# Side-chain substitutions in a minibinder against a bacterial DUF4286 family protein

The site on this bacterial DUF4286 family protein posed the problem of binding a largely polar surface. Its strands and loops presented backbone amides, threonines, a glutamine and charged side chains, with a tryptophan on a nearby helix. A binder had to make up for the water it displaced from these groups.

Target sequence: MDKETRGLMLNMATVDPAHEDEFNRWYHDEHIPDVRERFPQITRVRRYRATDGQEPRYLVVYEYDVSDEDELNRLISADHPMRKELWRLYDEAVGSFAQRTRRAFWQVYP

The starting design was a 64-residue minibinder with two helices joined by a loop.

Starting sequence: SLSSSEEAARQERIRQLLQVIAGAKRQLPDAIRYGGIAVSKEEIAQQRRFIAKHEEDLREVLAQ

Structure prediction before any mutation:
């Protein structure tokens, strides 16, 4: 079976600049590894900073190898036990100085 | 009383807090609208507390 990365989840973050270095270090050193360990369906992670100086300044893109939108929705659901665990870790580590939104997309082209 | 370098830092902090508050306020409606199954009520509550906390920080800096 060929690998498919048709699912996408985007997280956009506003972060208090006073804690920006801490947020970035934690995100790269702890958070992305924690997410990938719990969701082996993730095939690629790329993290970006906005170029227009406006909040939310950070975007992370997670690509998922899943068979359909229902599987993607199950993996991203806030009720998923691994999502509950990741939320607790996020809130504990950076919740006082970072805020995010999440939105999932299904590939329609190509 | 604050030195000139301390006043510059205070003014920078005010600017930072205004940006953070504005960004968070723009994001909150999207989190509610697009979060669906992906965002919990606890996460929405944290986002409201985040805004309130930074508004309090701003009031404190302004009162210096």
């Amino acid at each position: 079976m060929d690998k498919e990365t048709r699912g996408l989840m985007l997280n956009m973050a506003t972060v208090d600049p006073a804690h920006e270095d801490e947020f970035n270090r934690w995100y790269h050193d702890e958070h992305i590894p924690d997410v990938r360990e719990r969701f082996p369906q993730i095939t690629r992670v790329r993290r970006y900073r906005a170029t227009d100086g406006q909040e939310p300044r950070y975007l992370v893109v997670y690509e998922y190898d899943v068979s359909d939108e229902d599987e993607l929705n199950r993996l991203i659901s806030a009720d998923h036990p691994m999502r509950k665990e990741l939320w607790r870790l996020y809130d504990e580590a950076v919740g006082s100085f970072a805020q995010r939104t999440r939105r999932a997309f299904w590939q329609v082209y190509p | 009383s604050l030195s000139s370098s301390e006043e510059a830092a205070r003014q920078e902090r005010i600017r930072q807090l205004l940006q953070v508050i504005a960004g968070a306020k723009r994001q909150l409606p999207d989190a509610i609208r697009y979060g669906g199954i992906a965002v919990s009520k606890e996460e929405i509550a944290q986002q409201r507390r985040f805004i309130a906390k930074h508004e309090e920080d701003l009031r404190e800096v302004l009162a210096q």

All structures and binding outcomes were computed, and none was measured experimentally. Each step made one substitution in the template, the best design up to that point.

## 1. A24M

Binder Ala24, in the first helix, packed against target Gln99 and hydrogen-bonded to it through its own backbone. Relative to the template, A24M made a poorer predicted binder and was dropped. Methionine still packed on Gln99, but the hydrogen bond disappeared, as did binder Gln46's contacts with target Trp87 and Gly95. The larger side chain may have prevented the helix from approaching closely.

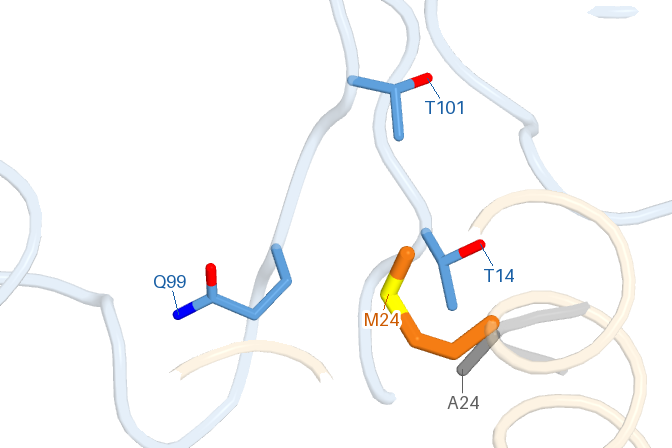
A24M near target Thr14, Gln99 and Thr101, with the old side chain in gray, the new one in orange and target residues in blue. The close-ups each come from a single predicted structure, whose polar contacts are dashed; some don't hold up in repeat predictions, and the text doesn't count them.

## 2. I37V

In the binder's loop, Ile37 packed on target Asn73 and shared a backbone-to-backbone hydrogen bond with target Ala78. The substitution I37V tended to leave predicted binding alone, and the template was unchanged. Valine kept the backbone bond but lost Asn73, suggesting that this packing contributed little.

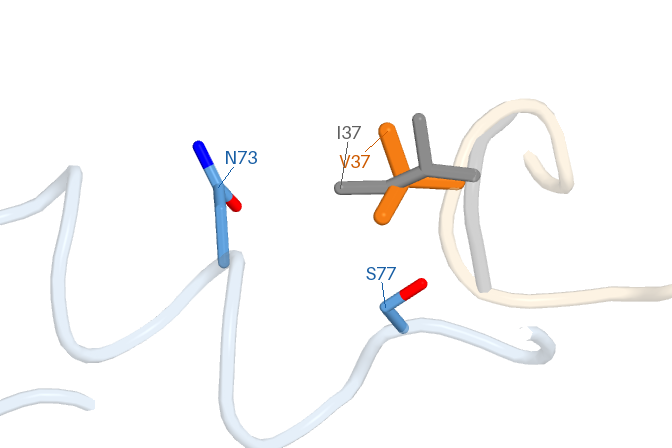
I37V with target Asn73 and Ser77.

## 3. R13K

Arg13, in the binder's first helix, formed a salt bridge with Asp16 on a target loop. R13K probably left the binder holding the target less tightly in the model, and was discarded. Lysine kept the charge but found no lasting partner. Arginine's longer reach and broad guanidinium group seemed better suited to this carboxylate.

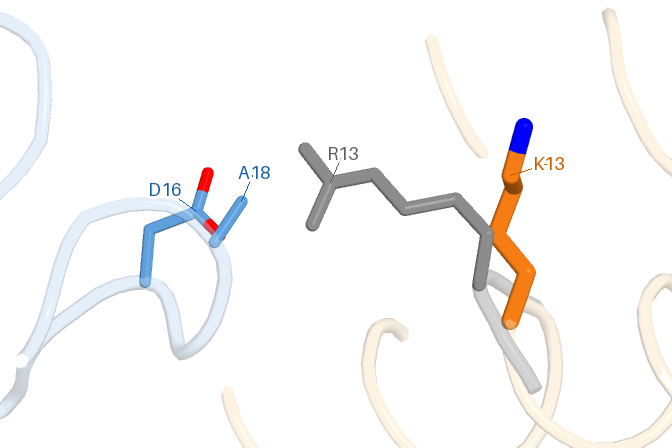
R13K with target Asp16 and Ala18.

## 4. L28A

Leu28, in the binder's first helix, made no persistent contact with the target. Compared with the template, L28A gave an equivalent predicted binder and was not adopted. Alanine was likewise out of contact. Elsewhere, binder Arg49 gained a salt bridge with target Asp91, while binder Gln47 lost a hydrogen bond and binder Asp57 approached the like-charged target Asp16. These shifts may have cancelled.

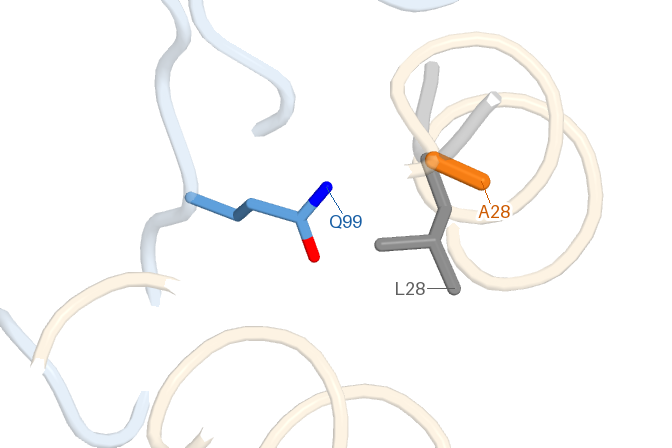
L28A with target Gln99.

## 5. V20H

Val20, in the binder's first helix, rested on target Thr14 and Asp16. V20H tended to worsen predicted binding, so valine stayed. Histidine retained both contacts, reached target Val15 and hydrogen-bonded to the Asp16 backbone. However, binder Ala24 lost its bond to target Gln99, and binder Phe50 left Thr14. The ring apparently made its contacts at its neighbors' expense.

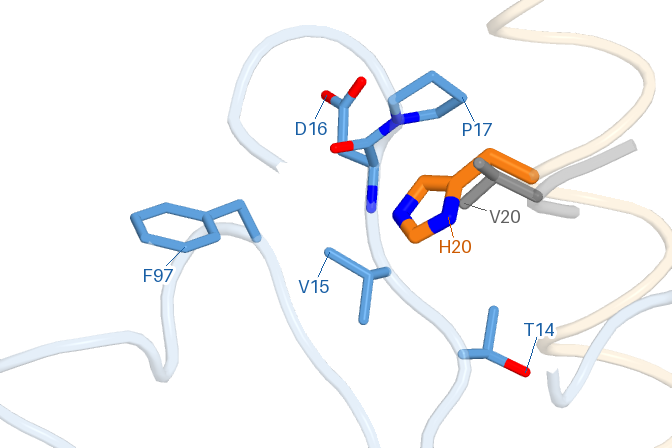
V20H with target Thr14, Val15, Asp16, Pro17 and Phe97.

## 6. I37P

I37P replaced the binder's loop isoleucine, which lay against target Asn73 and bonded through its backbone to target Ala78. The modelled binder probably held the target more tightly, and it became the template. Like valine, proline kept the Ala78 bond and gave up Asn73, so the contacts did not explain the gain. Its ring restricts backbone rotation and may have held the loop in a suitable shape.

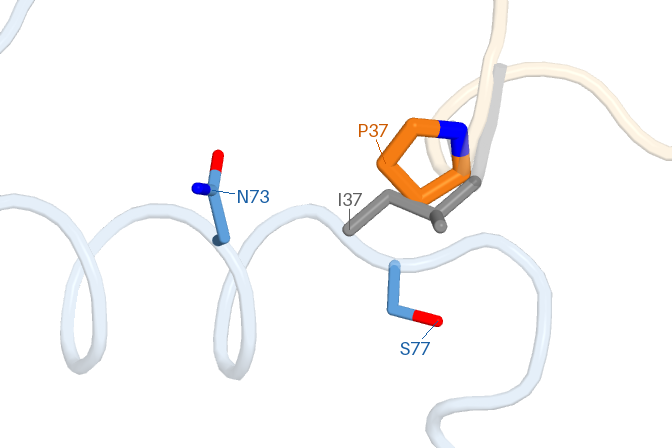
I37P with target Asn73 and Ser77.

## 7. F50N

Phe50, in the binder's second helix, covered target Thr14, Phe97, Ala98 and Gln99. Against the new template, F50N produced a binder of about equal predicted strength and was not kept. Asparagine replaced the packing with hydrogen bonds to the backbone of target Gly95 and Ala98. Binder Gln19 also engaged target Glu55, while binder Gln27 and His54 each lost a hydrogen bond. A small amide could apparently compensate for the ring by pairing with exposed backbone.

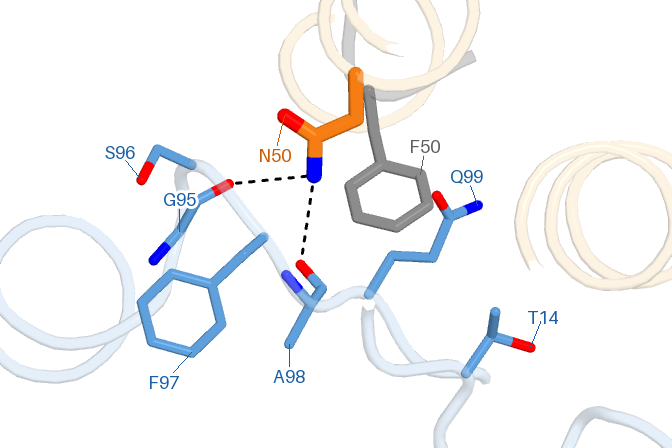
F50N with target Thr14 and the stretch from Gly95 to Gln99.

## 8. I51N

Ile51, in the binder's second helix, only grazed target Gln99. I51N tended to weaken binding in the prediction and was set aside. Asparagine was just as marginal, leaving no contact change to explain the result. It is a poor helix former, and may also have weakened hydrophobic packing within the binder.

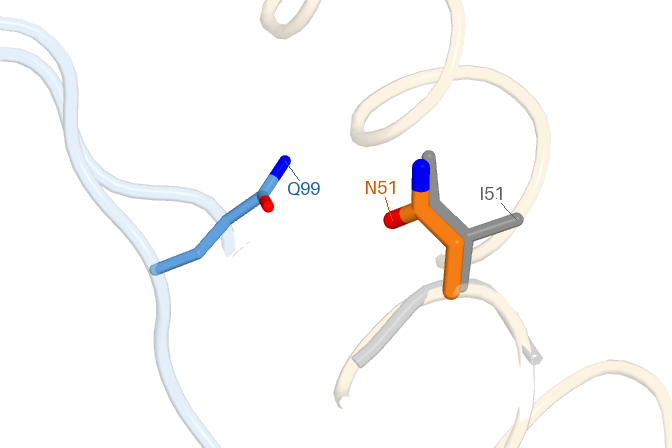
I51N with target Gln99.

## 9. Q46L

From the binder's second helix, Gln46 packed on target Trp87 and hydrogen-bonded to the backbone of target Gly95 and Ala98. Q46L left the binder with much weaker predicted binding and was rejected. Leucine lost all of these interactions and lay against target Asp91, and binder His54 lost its bond to target Asp16. The likely cost was leaving backbone groups unpaired while placing a hydrocarbon beside a carboxylate.

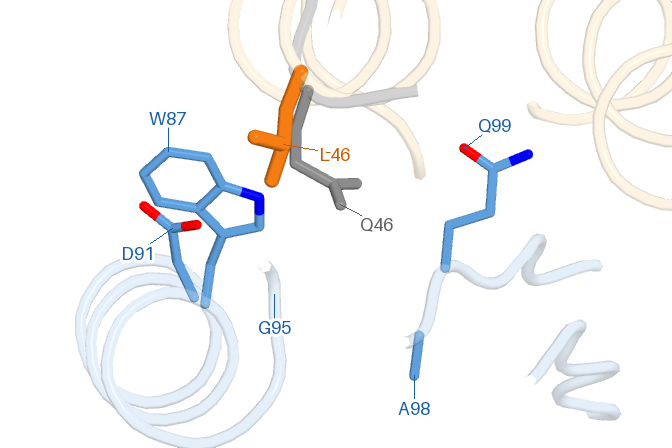
Q46L with target Trp87, Asp91, Gly95, Ala98 and Gln99.

## 10. Q16I

Gln16, in the binder's first helix, leaned on target Pro17. Relative to the template, Q16I yielded a poorer predicted binder and went no further. Isoleucine also packed on Pro17, so the contacts offered no explanation. A branched, nonpolar side chain may have suited this edge of the site less well than a flexible, polar one.

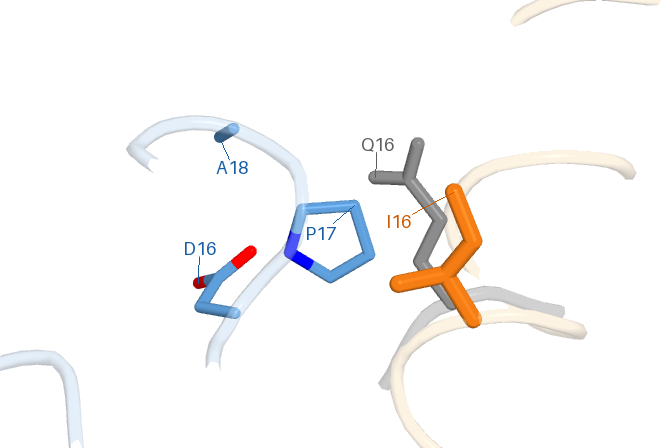
Q16I with target Asp16, Pro17 and Ala18.

## 11. G23L

Gly23, in the binder's first helix, made only glancing contact with target Thr14 and Glu55. G23L worsened predicted binding greatly, and glycine was retained. Leucine packed on both residues and on target Pro56, but binder Ala24, Arg26 and Gln27 lost their hydrogen bonds to target Gln99, Glu55 and Met12, respectively. The added bulk probably wedged the helix away from those partners.

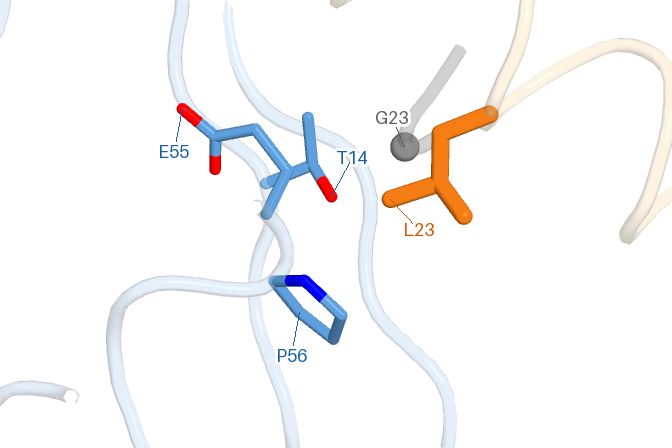
G23L with target Thr14, Glu55 and Pro56.

## 12. Q47M

Gln47, in the binder's second helix, packed on target Gln99 and hydrogen-bonded to the backbone of target Arg100. Q47M probably left the binder gripping the target more tightly in the model, and it joined I37P in the template. Methionine kept only the packing, and binder Gln27 lost its bonds to target Thr101 and the Thr14 backbone. The contacts therefore did not account for the improvement. A flexible, nonpolar side chain may have fitted against Gln99 with a smaller cost in shed water.

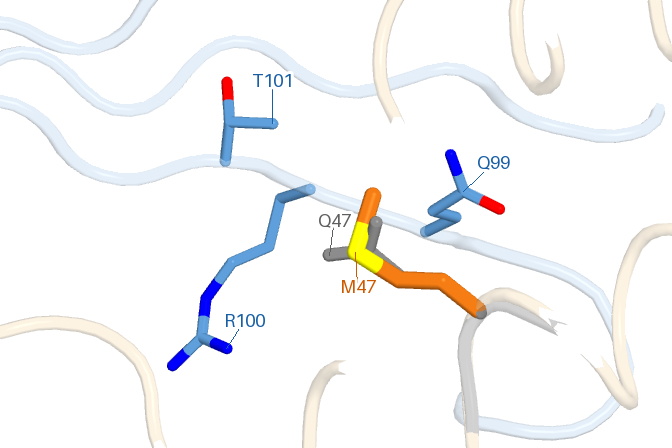
Q47M with target Gln99, Arg100 and Thr101.

## 13. Q16E

Q16E placed a charge on the binder position where glutamine touched target Pro17. The result was predicted to be equivalent to the template, which remained in use. Glutamate preserved the packing, although it sat near the negative charge of target Asp16. Taken with Q16I, this suggested that a glutamine-like shape or polarity mattered more than neutrality.

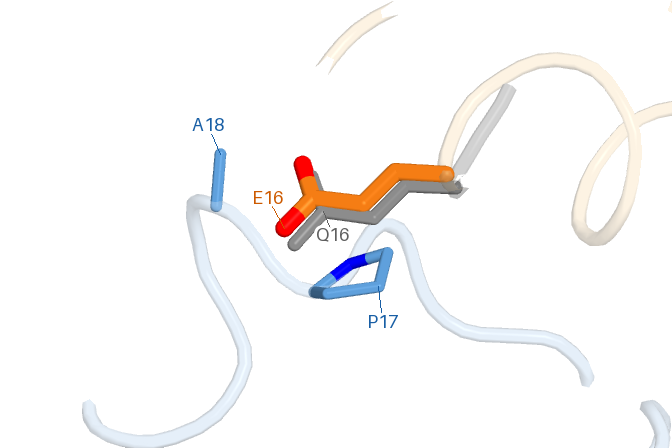
Q16E with target Pro17 and Ala18.

## 14. Y34T

Near the end of the binder's first helix, Tyr34 packed on Arg103 of a target strand. Y34T tended to reduce predicted affinity and was not carried forward. Threonine made no sustained contact, probably because it was too short to reach the arginine.

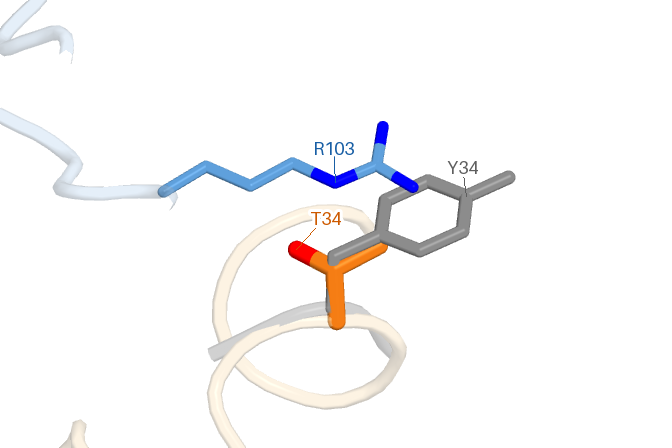
Y34T with target Arg103.

## 15. F50Y

F50Y added a hydroxyl to the binder ring that lay over target Thr14 and Phe97 through Gln99. The computed binding was probably looser, so phenylalanine remained. Tyrosine kept the packing, extended it to target Ser96 and hydrogen-bonded to the backbone of target Thr14, Asp16 and Phe97. These gains left the decline unexplained. Since asparagine was tolerated, polarity alone was an unlikely cause, but burying a hydroxyl at the tip of a rigid ring may have been costly.

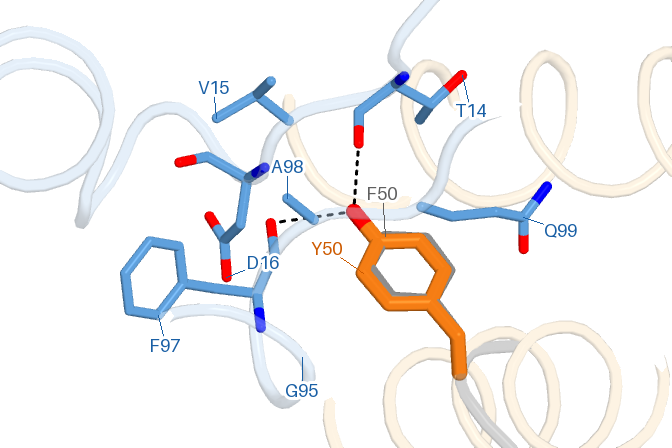
F50Y with target Thr14, Val15, Asp16, Gly95, Phe97, Ala98 and Gln99.

## 16. E43L

Glu43, in the binder's second helix, packed on target Trp87 and formed a salt bridge with target Arg100. Beside the template, E43L was a poorer predicted binder and was dropped. Leucine touched Arg100 but lost Trp87, and binder His54 no longer bonded to target Asp16. Depriving the arginine of its countercharge was the likely penalty.

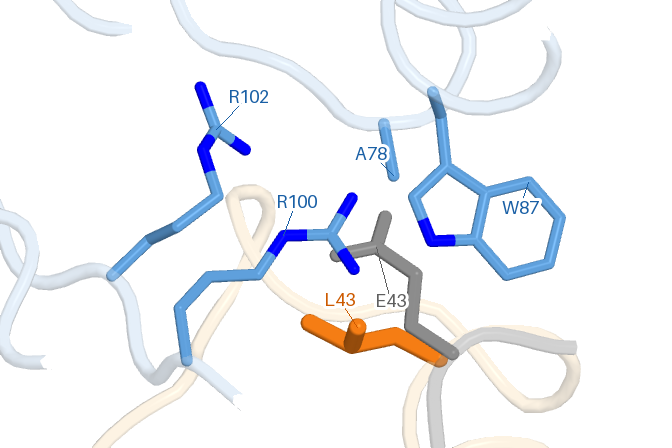
E43L with target Ala78, Trp87, Arg100 and Arg102.

## 17. Q27R

In the binder's first helix, Gln27 hydrogen-bonded to target Thr14, Gln99 and the Met12 backbone, and packed on target Pro56 and Thr101. Q27R tended to impair predicted binding and was discarded. Arginine kept the packing but none of the hydrogen bonds, and binder Ala24 lost its bond to Gln99. This position seemed to need a compact amide that could both donate and accept hydrogen bonds, whereas arginine's longer side chain only donates.

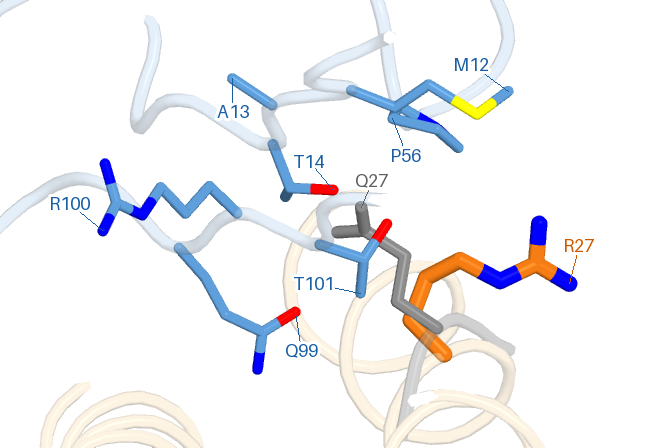
Q27R with target Met12, Ala13, Thr14, Pro56, Gln99, Arg100 and Thr101.

## 18. Y34Q

Y34Q replaced the binder tyrosine that rested against target Arg103. It probably left the modelled binder attached less tightly, and was not kept. Unlike threonine, glutamine still packed on the arginine, so reach alone appeared insufficient. Both results were consistent with a preference for an aromatic ring, which can interact favorably with a guanidinium group.

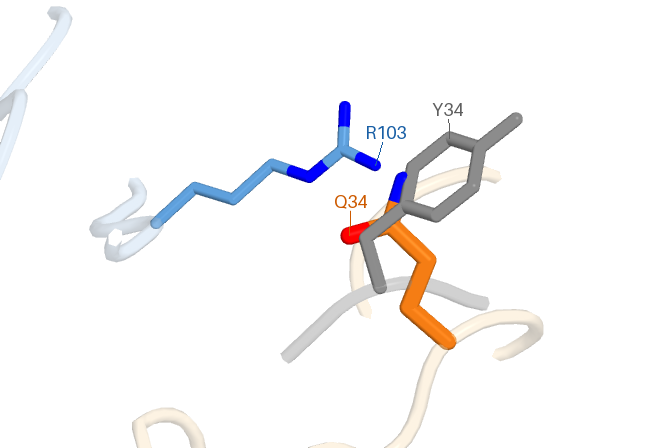
Y34Q with target Arg103.

## The final design and what the site favored

The best design carried I37P + Q47M. Its predicted binding was far better than that of the starting design, and its interface was modelled with confidence.

Final sequence: SLSSSEEAARQERIRQLLQVIAGAKRQLPDAIRYGGPAVSKEEIAQMRRFIAKHEEDLREVLAQ

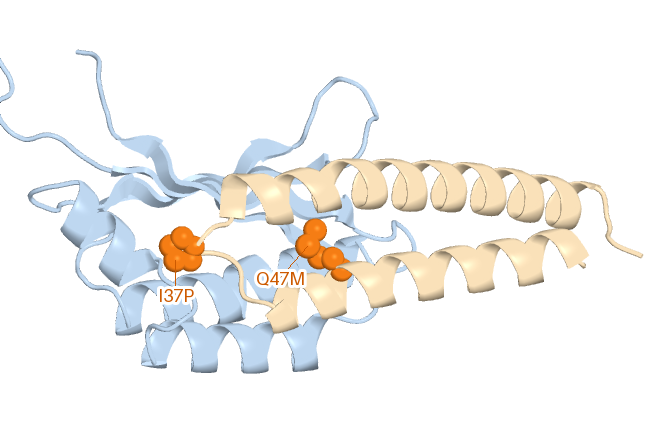
The final complex, with the target in pale blue, the binder in pale orange and the side chains that differ from the start as orange spheres.

The predictions favored a binder that lay close to the target's strands and paired with their polar groups. Two binder glutamines appeared central: Gln27, bonded to target Met12, Thr14 and Gln99, and Gln46, bonded to the backbone of target Gly95 and Ala98. Around them, the models preferred binder Arg13 opposite target Asp16, binder Glu43 opposite target Arg100, and the aromatic binder Tyr34 against target Arg103. Proline was favored at binder position 37 and methionine at 47. Position 50 accepted phenylalanine or asparagine, position 16 accepted glutamine or glutamate, and position 51 did better with isoleucine than with asparagine.

The predictions argued against enlarging binder Val20, Gly23 or Ala24, replacing the polar side chains at 43 and 46 with leucine, or adding a hydroxyl to Phe50. Extra contacts were an unreliable guide, and the models disfavored added bulk that cost neighboring residues their hydrogen bonds.